The target was ribosomal RNA small subunit methyltransferase I from Chlamydiota, or possibly one domain of it. The binder was an 80-residue minibinder. Any gain, loss or lack of change in binding was judged by computation, and the structures too were modelled rather than measured.

Target sequence: MTLYLLPNLLGSNLDHSLFLPISVDHAVSTLDGLIAESEGGGRRYLKQFSTKKKPHEMPIALLKSSAQKNELDFLLEPVINGENWGVVSDCGLPCLADPGAALVRRARYHNLLVHTFSGPSSITHALVLSGLSGQSFHFHGYLPKEPKERAKTLKVYEKTLRTTHIFIEAPYRNLHTYQACLDTLKPTTLLSVATQLTTPEEWIQTAPISWWRTQKEISSKIMKKPTIFLFTAEK

Starting binder: MEVEILENSNYEEDSARLLVRVRDRVYYVMIARNDDGTYTLYYQEKGGSRIENYTFRADGIRDMRDIAKVGLRILERLVR

Structure prediction before any mutation:
């Protein structure tokens, strides 16, 4: 009957009781099944909790990035028939982007109860820790891979003043994205770089581009690590 | 026959949703009409983890009640 949008941790080897509310433990204990991005990720999630069946026996259905309307509707069939199912992403809050957002729209279409929880989100964590204003922000996802298009895109974003622009990058491309920001953005634009949020190795710094250009040791902070970039231009 | 339609059948213009029993197992079933005129059978054993699908044609049939009969015969063969 209910679809639970379950929060997950932002890092591995973390104690979920430090980051997820106790109401998640209760909801997970009632689940008939779990929708996950991978079976392994779903099993690891369930192992943190008490479940109706042993974690390896719990039904897990996969939400593939290519899922279309019919596949989304069919994922919801057990919930339509009165079962309780969770949705979890590999990290953070689920259903912020597609296909999870589309799954929620299909759940609304079927008049299902949809319940969410407080939990970690790299976007809101980075924003709060950056000291950049969250009164207006835009999460852009990934920047273009091509250097010329990436630079063009950054210049376009910078023209939208007094908005904090947020984007992510694959860990192996972090240094390229970092350098593109330094090469493209105005020296007065405030850049924040946040890595390994919520872990003991968490690091975030906010400063003008001009300051970043004088730094020599940034590669060791972000190379091959989960990183999110934010910037705000005033003028 | 070996497929029993349980309660909660729902038939729409382009889809059918059924709860069925095949021998000793219960399945959630959906059959949907595709844009190219083919049909996809989606099925999952109740309490199971795998969603399976199978695409088929049904010449000369458009009513989803009749399409469902074709889909259920296919289901019986697939889960045997």
């Amino acid at each position: 009957m209910t679809l639970y949008l379950l929060p997950n941790l932002l890092g591995s080897n973390l104690d979920h009781s430090l980051f997820l509310p106790i109401s998640v433990d209760h909801a997970v204990s009632t689940l008939d099944g779990l929708i996950a991005e991978s079976e392994g990720g779903g099993r690891r999630y369930l192992k943190q909790f008490s479940t109706k069946k042993k974690p390896h026996e719990m039904p897990i259905a996969l939400l593939k990035s290519s899922a279309q309307k019919n596949e989304l509707d069919f994922l919801l069939e057990p919930v339509i028939n009165g079962e309780n199912w969770g949705v979890v992403s590999d990290c953070g809050l689920p259903c912020l982007a597609d296909p999870g957002a589309a799954l929620v729209r299909r759940a609304r279409y079927h008049n299902l109860l949809v319940h969410t929880f407080s939990g970690p989100s790299s976007i809101t964590h980075a924003l709060v820790l950056s000291g950049l204003s969250g009164q207006s922000f835009h999460f852009h996802g990934y920047l273009p891979k091509e250097p010329k298009e990436r630079a063009k895109t950054l210049k376009v974003y910078e023209k939208t003043l007094r908005t904090t622009h947020i984007f992510i990058e694959a860990p192996y491309r972090n240094l390229h994205t970092y350098q593109a920001c330094l090469d493209t953005l105005k020296p007065t634009t405030l850049l924040s770089v946040a890595t390994q949020l919520t872990t003991p190795e968490e690091w975030i710094q906010t400063a003008p581009i001009s300051w970043w250009r004088t730094q020599k040791e940034i590669s060791s902070k972000i190379m091959k690590k989960p990183t999110i970039f934010l910037f705000t231009a005033e003028k | 026959m070996e497929v029993e339609i349980l309660e909660n059948s729902n038939y729409e213009e382009d889809s059918a949703r059924l709860l069925v029993r095949v021998r000793d197992r219960v399945y959630y079933v959906m059959i949907a009409r595709n844009d190219d005129g083919t049909y996809t059978l989606y099925y999952q054993e109740k309490g199971g983890s795998r969603i399976e699908n199978y695409t088929f044609r049904a010449d000369g049939i458009r009513d989803m009640r009749d399409i469902a009969k074709v889909g259920l015969r296919i289901l019986e063969r697939l889960v045997r």

The site centred on a helical stretch of the target, from Asn70 to Asn81, with Pro59, Ile60, Ala61 and Trp85 nearby. The binder faced it with its strands and a loop. Each trial mutated the parent, meaning the best design so far. Below, mutated residues always belong to the binder, and the residues they touch to the target.

Trial 1 put methionine in place of Gln44, which rested against the target's Phe74, and valine in place of Thr55, which had no steady contact. In the computational screen, the pair was predicted to strengthen binding, and both were kept. Met44 held on to Phe74 and also reached Pro78, while Val55 stayed off the interface. A flexible, nonpolar side chain plausibly suited those two rings better than an amide, though neither mutation was tested alone.

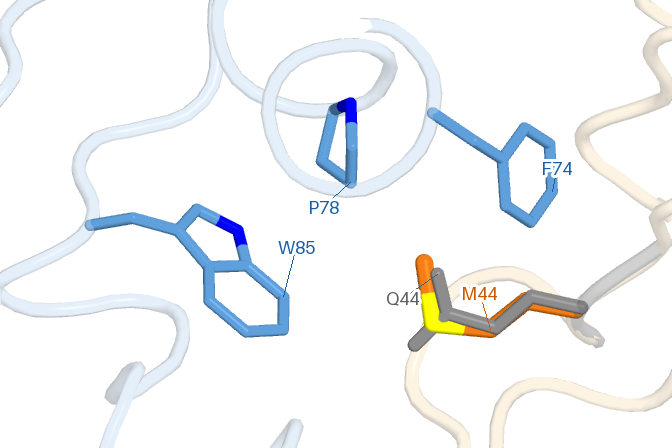
Methionine in place of Gln44 near the target's Phe74, Pro78 and Trp85, with the old side chain gray, the new one orange and target residues blue. Only one of the repeated predictions is pictured each time, with dashes for its possible hydrogen bonds; some don't hold up in repeat predictions, and the text doesn't count them.

Trial 2 used glycine in place of Ser49, a loop residue lying against Pro59. This was a large predicted gain, and it joined the parent. Gly49 only brushed Pro59, Ile60, Ala61 and Trp85. Losing the side chain may have let the loop fit the surface more easily, or bend in a way that other residues resist.

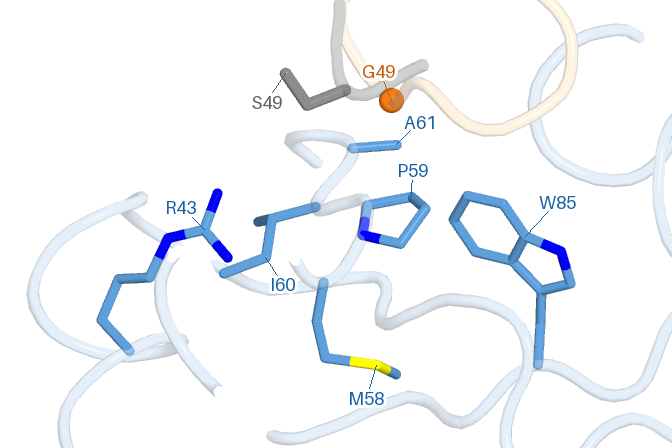
Glycine in place of Ser49, with the target's Pro59, Ile60, Ala61 and Trp85.

Trial 3 tried valine in place of Gly47, which grazed Lys53 and Pro59. Given this mutation, the binder was expected to bind far worse, and the model could not place it reliably. Valine branches close to the backbone, so it may have strained or crowded the loop.

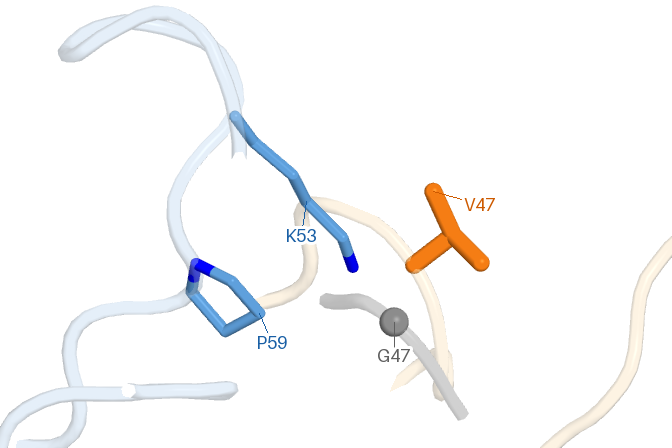
Valine in place of Gly47, near the target's Lys53 and Pro59.

Trial 4 combined asparagine in place of Arg17, which formed a salt bridge with Glu77, and phenylalanine in place of Tyr43, which skimmed Phe74. Following these mutations, predicted binding fell far below the parent's. Asn17 still met Glu77, now through a hydrogen bond, and Phe43 remained marginal. Giving up the charge pair was a likely cost, although the second mutation may have contributed.

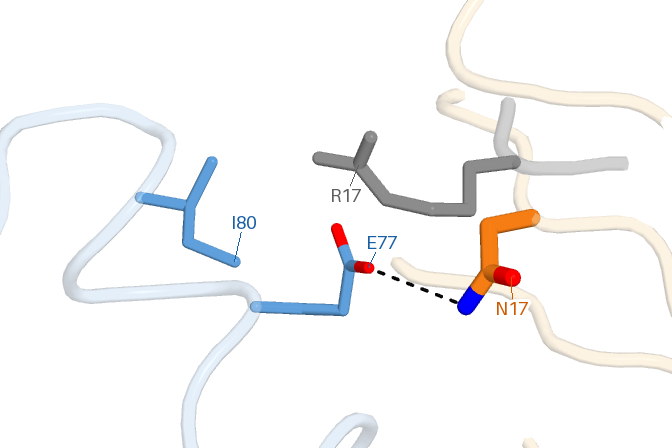
Asparagine in place of Arg17, beside the target's Glu77 and Ile80.

Trial 5 introduced tryptophan in place of Tyr28, which lay across Phe74, Glu77, Pro78, Asn81 and Glu83 and hydrogen-bonded to Glu83. The modelled outcome was a large loss. Trp28 kept most of those neighbours but lost Glu83, and the binder's Met44 lost Pro78. The larger ring apparently could not substitute for tyrosine's hydroxyl, and it may have disturbed the packing next door.

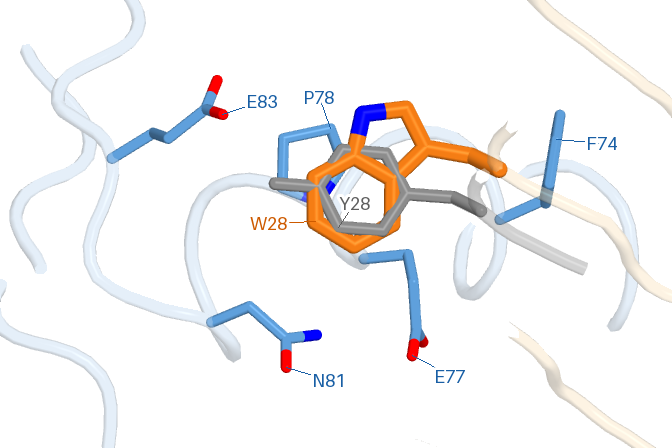
Tryptophan in place of Tyr28, among the target's Phe74, Glu77, Pro78, Asn81 and Glu83.

Trial 6 placed lysine in place of the same Tyr28 and alanine in place of Val29, which had slight contact with Phe74. The screen predicted much weaker binding and gave no trustworthy arrangement of the complex. Lysine might complement the nearby glutamates, but it lacks a flat ring to cover the helix. Trimming Val29 could also have loosened the binder's strand.

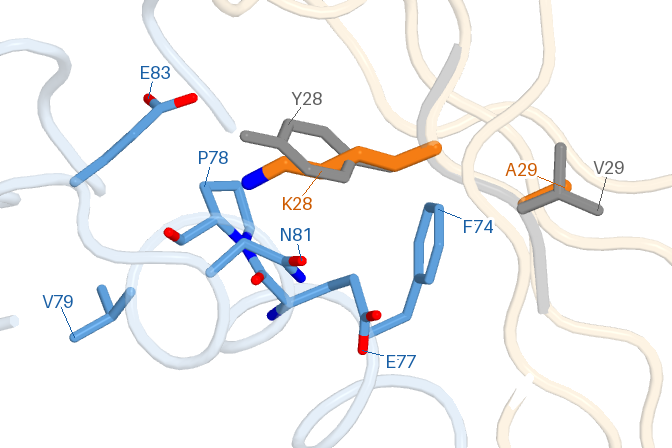
Lysine in place of Tyr28 and alanine in place of Val29, laid onto the parent's pose near the target's Phe74, Glu77, Pro78 and Glu83.

Trial 7 paired tyrosine in place of Met30, which sat against Asn70 and Phe74, with methionine in place of Gly49, which lightly met the patch around Pro59. Together they were a large predicted loss, and the binder's position became uncertain. Both added bulk, and a long side chain at 49 may have undone whatever glycine had allowed.

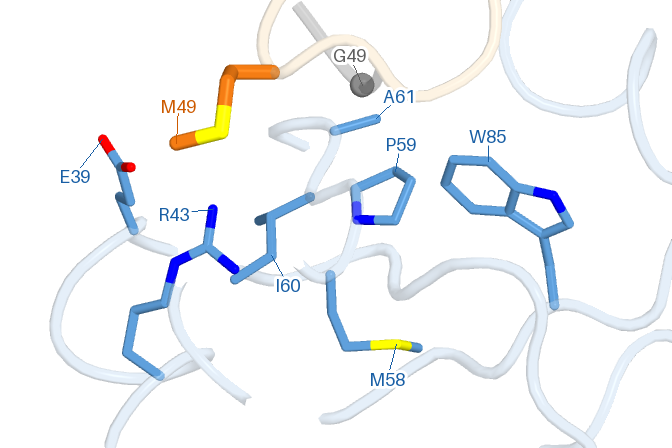
Methionine in place of Gly49, with the target's Pro59, Ile60, Ala61 and Trp85.

Trial 8 brought isoleucine in place of Tyr28, the ring spanning Phe74 to Glu83, and tyrosine in place of Gly48, which grazed Pro59 and Trp85. This binder was expected to hold the target far less well, and no dependable pose emerged. Isoleucine has neither tyrosine's reach nor its hydroxyl, a possible explanation that could not be separated from the loop mutation.

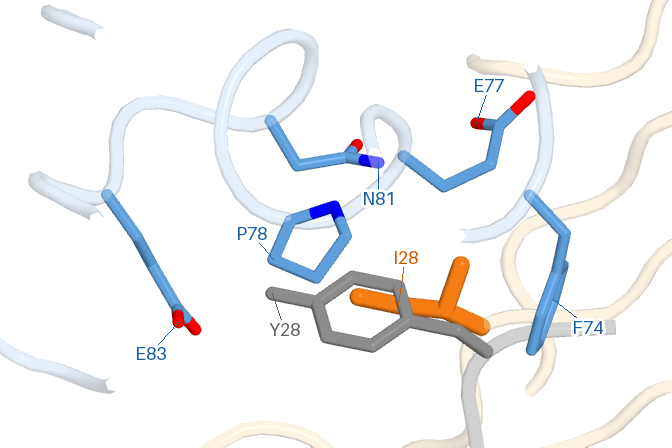
Isoleucine in place of Tyr28, near the target's Phe74, Pro78, Asn81 and Glu83.

Trial 9 had glutamate in place of Arg17, the partner of Glu77; arginine in place of Tyr28, the partner of Glu83; and glutamate in place of Gly47, near Lys53 and Pro59. Afterwards, computed binding was far poorer than the parent's, and the binder shifted. Glu17 sat close to Glu77, where like charges presumably repelled. Arg28 touched Phe74 and Pro78 and hydrogen-bonded to the Phe74 backbone, but missed Glu83. Glu47 made only glancing contacts, and the binder's Met44 lost Pro78.

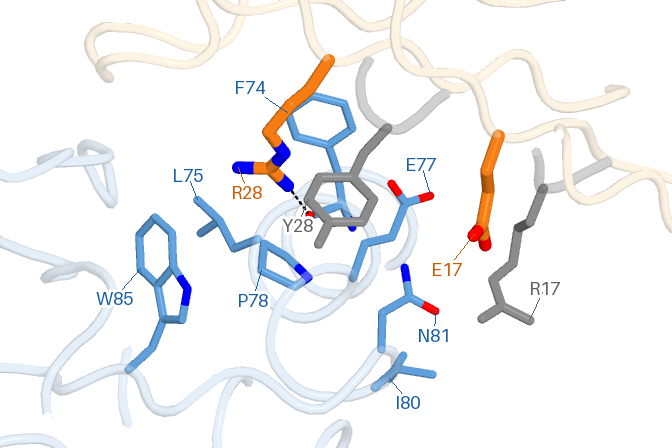
Arginine in place of Tyr28 and glutamate in place of Arg17, with the target's Phe74, Glu77 and Pro78.

Trial 10 tested lysine in place of Arg17, which paired with Glu77; leucine in place of Met30, which contacted Asn70 and Phe74; and threonine in place of Ala32, at the edge of Asn70. The predicted result was a steep loss, with no reliable complex to inspect. Lysine kept the charge and leucine the nonpolar character, so shape may have mattered as much as chemical class.

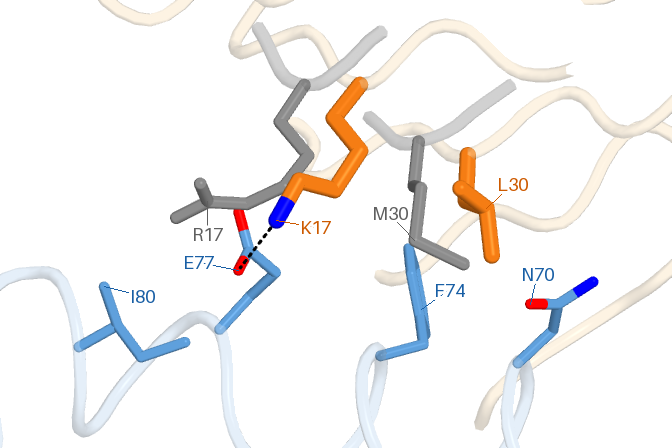
Leucine in place of Met30 and lysine in place of Arg17, near the target's Asn70, Phe74 and Glu77.

Trial 11 set leucine in place of Ile51, which nestled against Phe74 and Leu75. The screen predicted that this would greatly weaken binding. Yet Leu51 touched the same residues, the binder's Ala32 settled against Asn70, and the backbone of its Gly47 gained a hydrogen bond to Lys53. The contacts did not explain the loss.

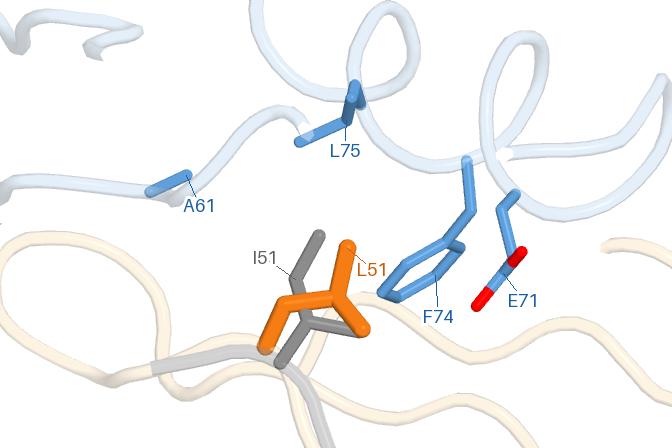
Leucine in place of Ile51, beside the target's Phe74 and Leu75.

Trial 12 combined tyrosine in place of Arg17, threonine in place of Met30 and phenylalanine in place of Ile51. The old residues had contacted Glu77, Asn70 with Phe74, and Phe74 with Leu75, respectively. The set was a major predicted loss, and the binder could not be placed with confidence. It removed the salt bridge while reshaping the cover over Phe74, and either could have been responsible.

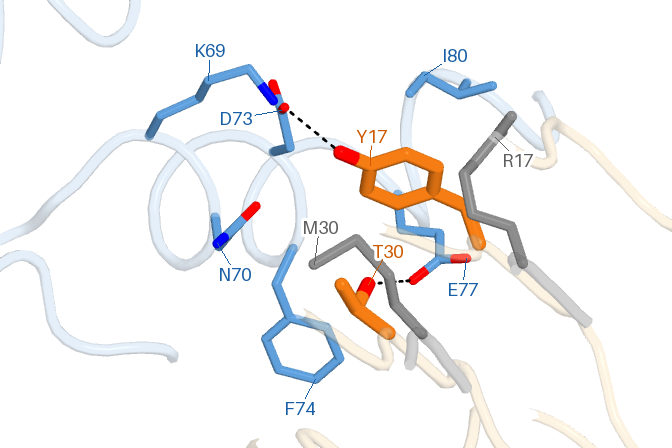
Tyrosine in place of Arg17 and threonine in place of Met30, near the target's Asn70, Phe74 and Glu77.

Trial 13 put serine in place of Gly49, lightly touching the Pro59 patch, and lysine in place of Arg50, which skimmed Ile60. With these, the binder was expected to bind much worse. Ser49 leaned on Pro59 again, and Lys50 had no lasting contact. This mirrored trial 2 and supported a preference for glycine at 49, though Lys50 may have shared the cost.

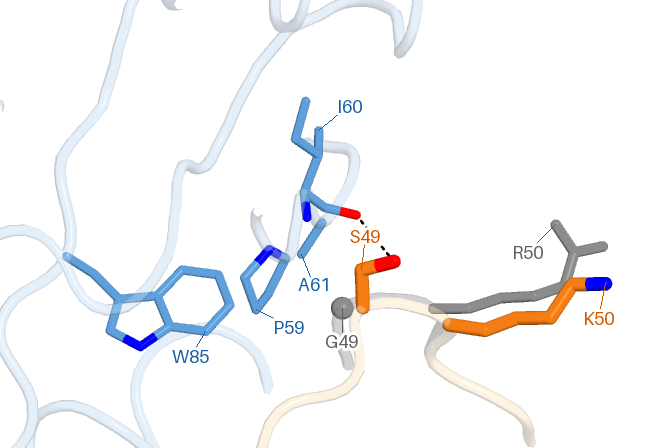
Serine in place of Gly49 and lysine in place of Arg50, with the target's Pro59, Ile60 and Trp85.

Trial 14 used tyrosine in place of Arg17, the salt-bridge partner of Glu77, and isoleucine in place of both Tyr43 and Gly48, which brushed Phe74 and the Pro59 patch, respectively. Following these mutations, modelled binding dropped sharply. Tyr17 lay against Glu77 without a charge to offer, both isoleucines stayed peripheral, and the binder's Tyr28 no longer packed against Glu83. The missing salt bridge was again a plausible cause.

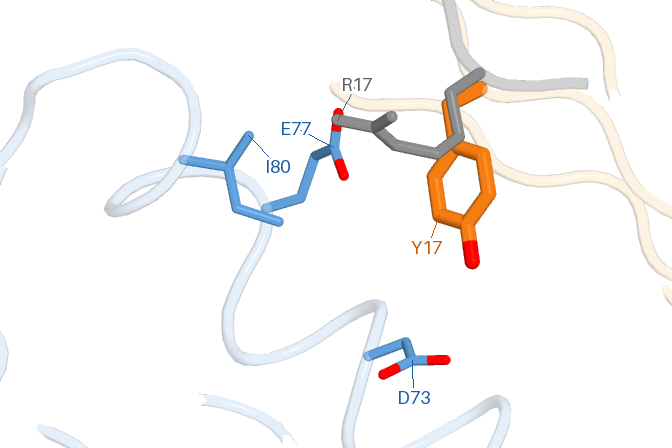
Tyrosine in place of Arg17, beside the target's Asp73, Glu77 and Ile80.

Trial 15 tried lysine in place of Arg17, opposite Glu77, and arginine in place of Ile51, against Phe74 and Leu75. The computed outcome was a large loss, and the pose was unreliable. A charged side chain probably suited that nonpolar spot poorly, so the trial said little about lysine itself.

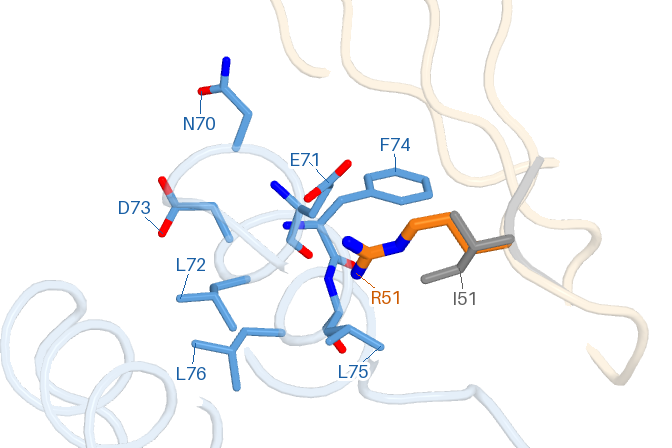
Arginine in place of Ile51, laid onto the parent's pose near the target's Glu71, Phe74 and Leu75.

Trial 16 introduced tyrosine in place of Met30, which lay on Asn70 and Phe74, leucine in place of Gly48, near Pro59 and Trp85, and asparagine in place of Arg50, near Ile60. The screen predicted far weaker binding. Tyr30 kept both neighbours and added a hydrogen bond to Asn70, while Leu48 and Asn50 made only faint contact. These contacts offered no clear reason for the drop.

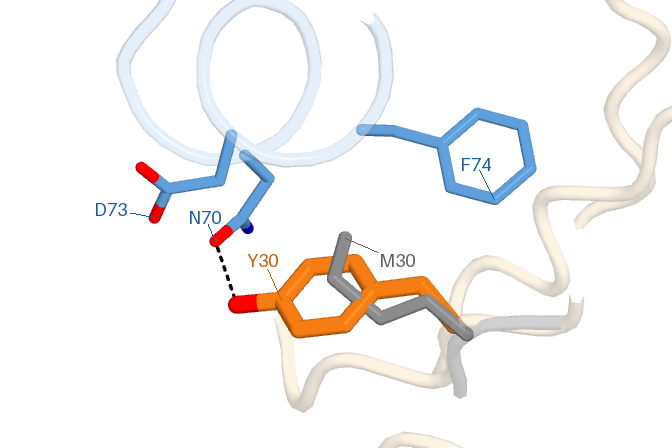
Tyrosine in place of Met30, with the target's Asn70, Asp73 and Phe74.

Trial 17 placed lysine in place of Gly48, which grazed Pro59 and Trp85, along with lysine in place of the binder's Ile61 and glutamine in place of its Arg80, neither in steady contact with the target. The combination was a predicted gain, and all three were kept. Lys48 grazed the same residues and the others stayed off the interface, so the contacts left the gain unexplained. Position 48 could evidently accept a long side chain.

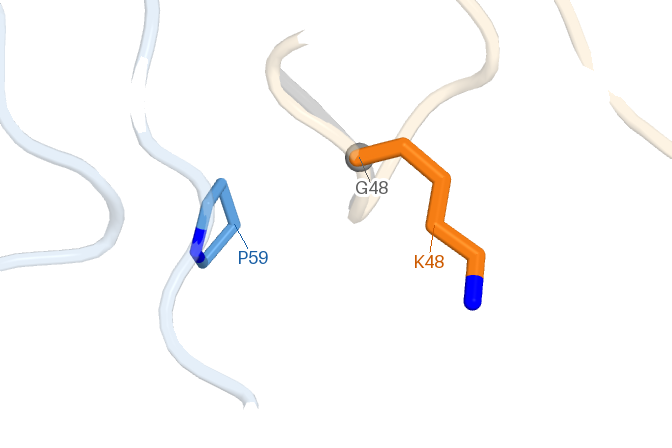
Lysine in place of Gly48, near the target's Pro59.

That design was the best overall, carrying Met44, Lys48, Gly49, Val55, Lys61 and Gln80. It was predicted to bind far better than the starting binder, with a confidently modelled interface that also included a hydrogen bond from the binder's Asn8 to the target's Asn81.

Final binder: MEVEILENSNYEEDSARLLVRVRDRVYYVMIARNDDGTYTLYYMEKGKGRIENYVFRADGKRDMRDIAKVGLRILERLVQ

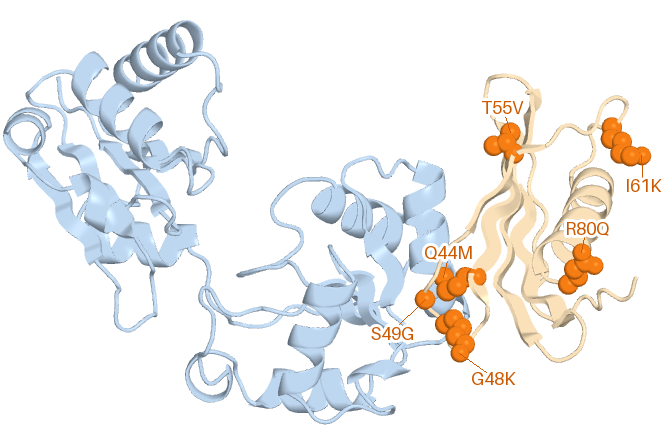
The final complex, with the target pale blue, the binder pale orange and the side chains that differ from the start as orange spheres.

For this target, the predictions favored surrounding Phe74 with nonpolar and aromatic side chains, here the binder's Tyr28, Met30, Tyr42, Met44 and Ile51. Tyrosine at 28 both covered the helix and hydrogen-bonded to Glu83, and methionine at 44 extended the cover to Pro78. Arginine at 17 supplied a salt bridge to Glu77. Every variant that replaced Arg17 or Met30 was predicted to bind far worse, though always with other mutations present.

In the binder's loop, the predictions favored glycine at 47 and 49, while 48 tolerated lysine. They argued against a negative charge facing Glu77, side chains at 49, and assuming that a similar residue will do: tryptophan at 28 and leucine at 51 each caused a large predicted loss on its own.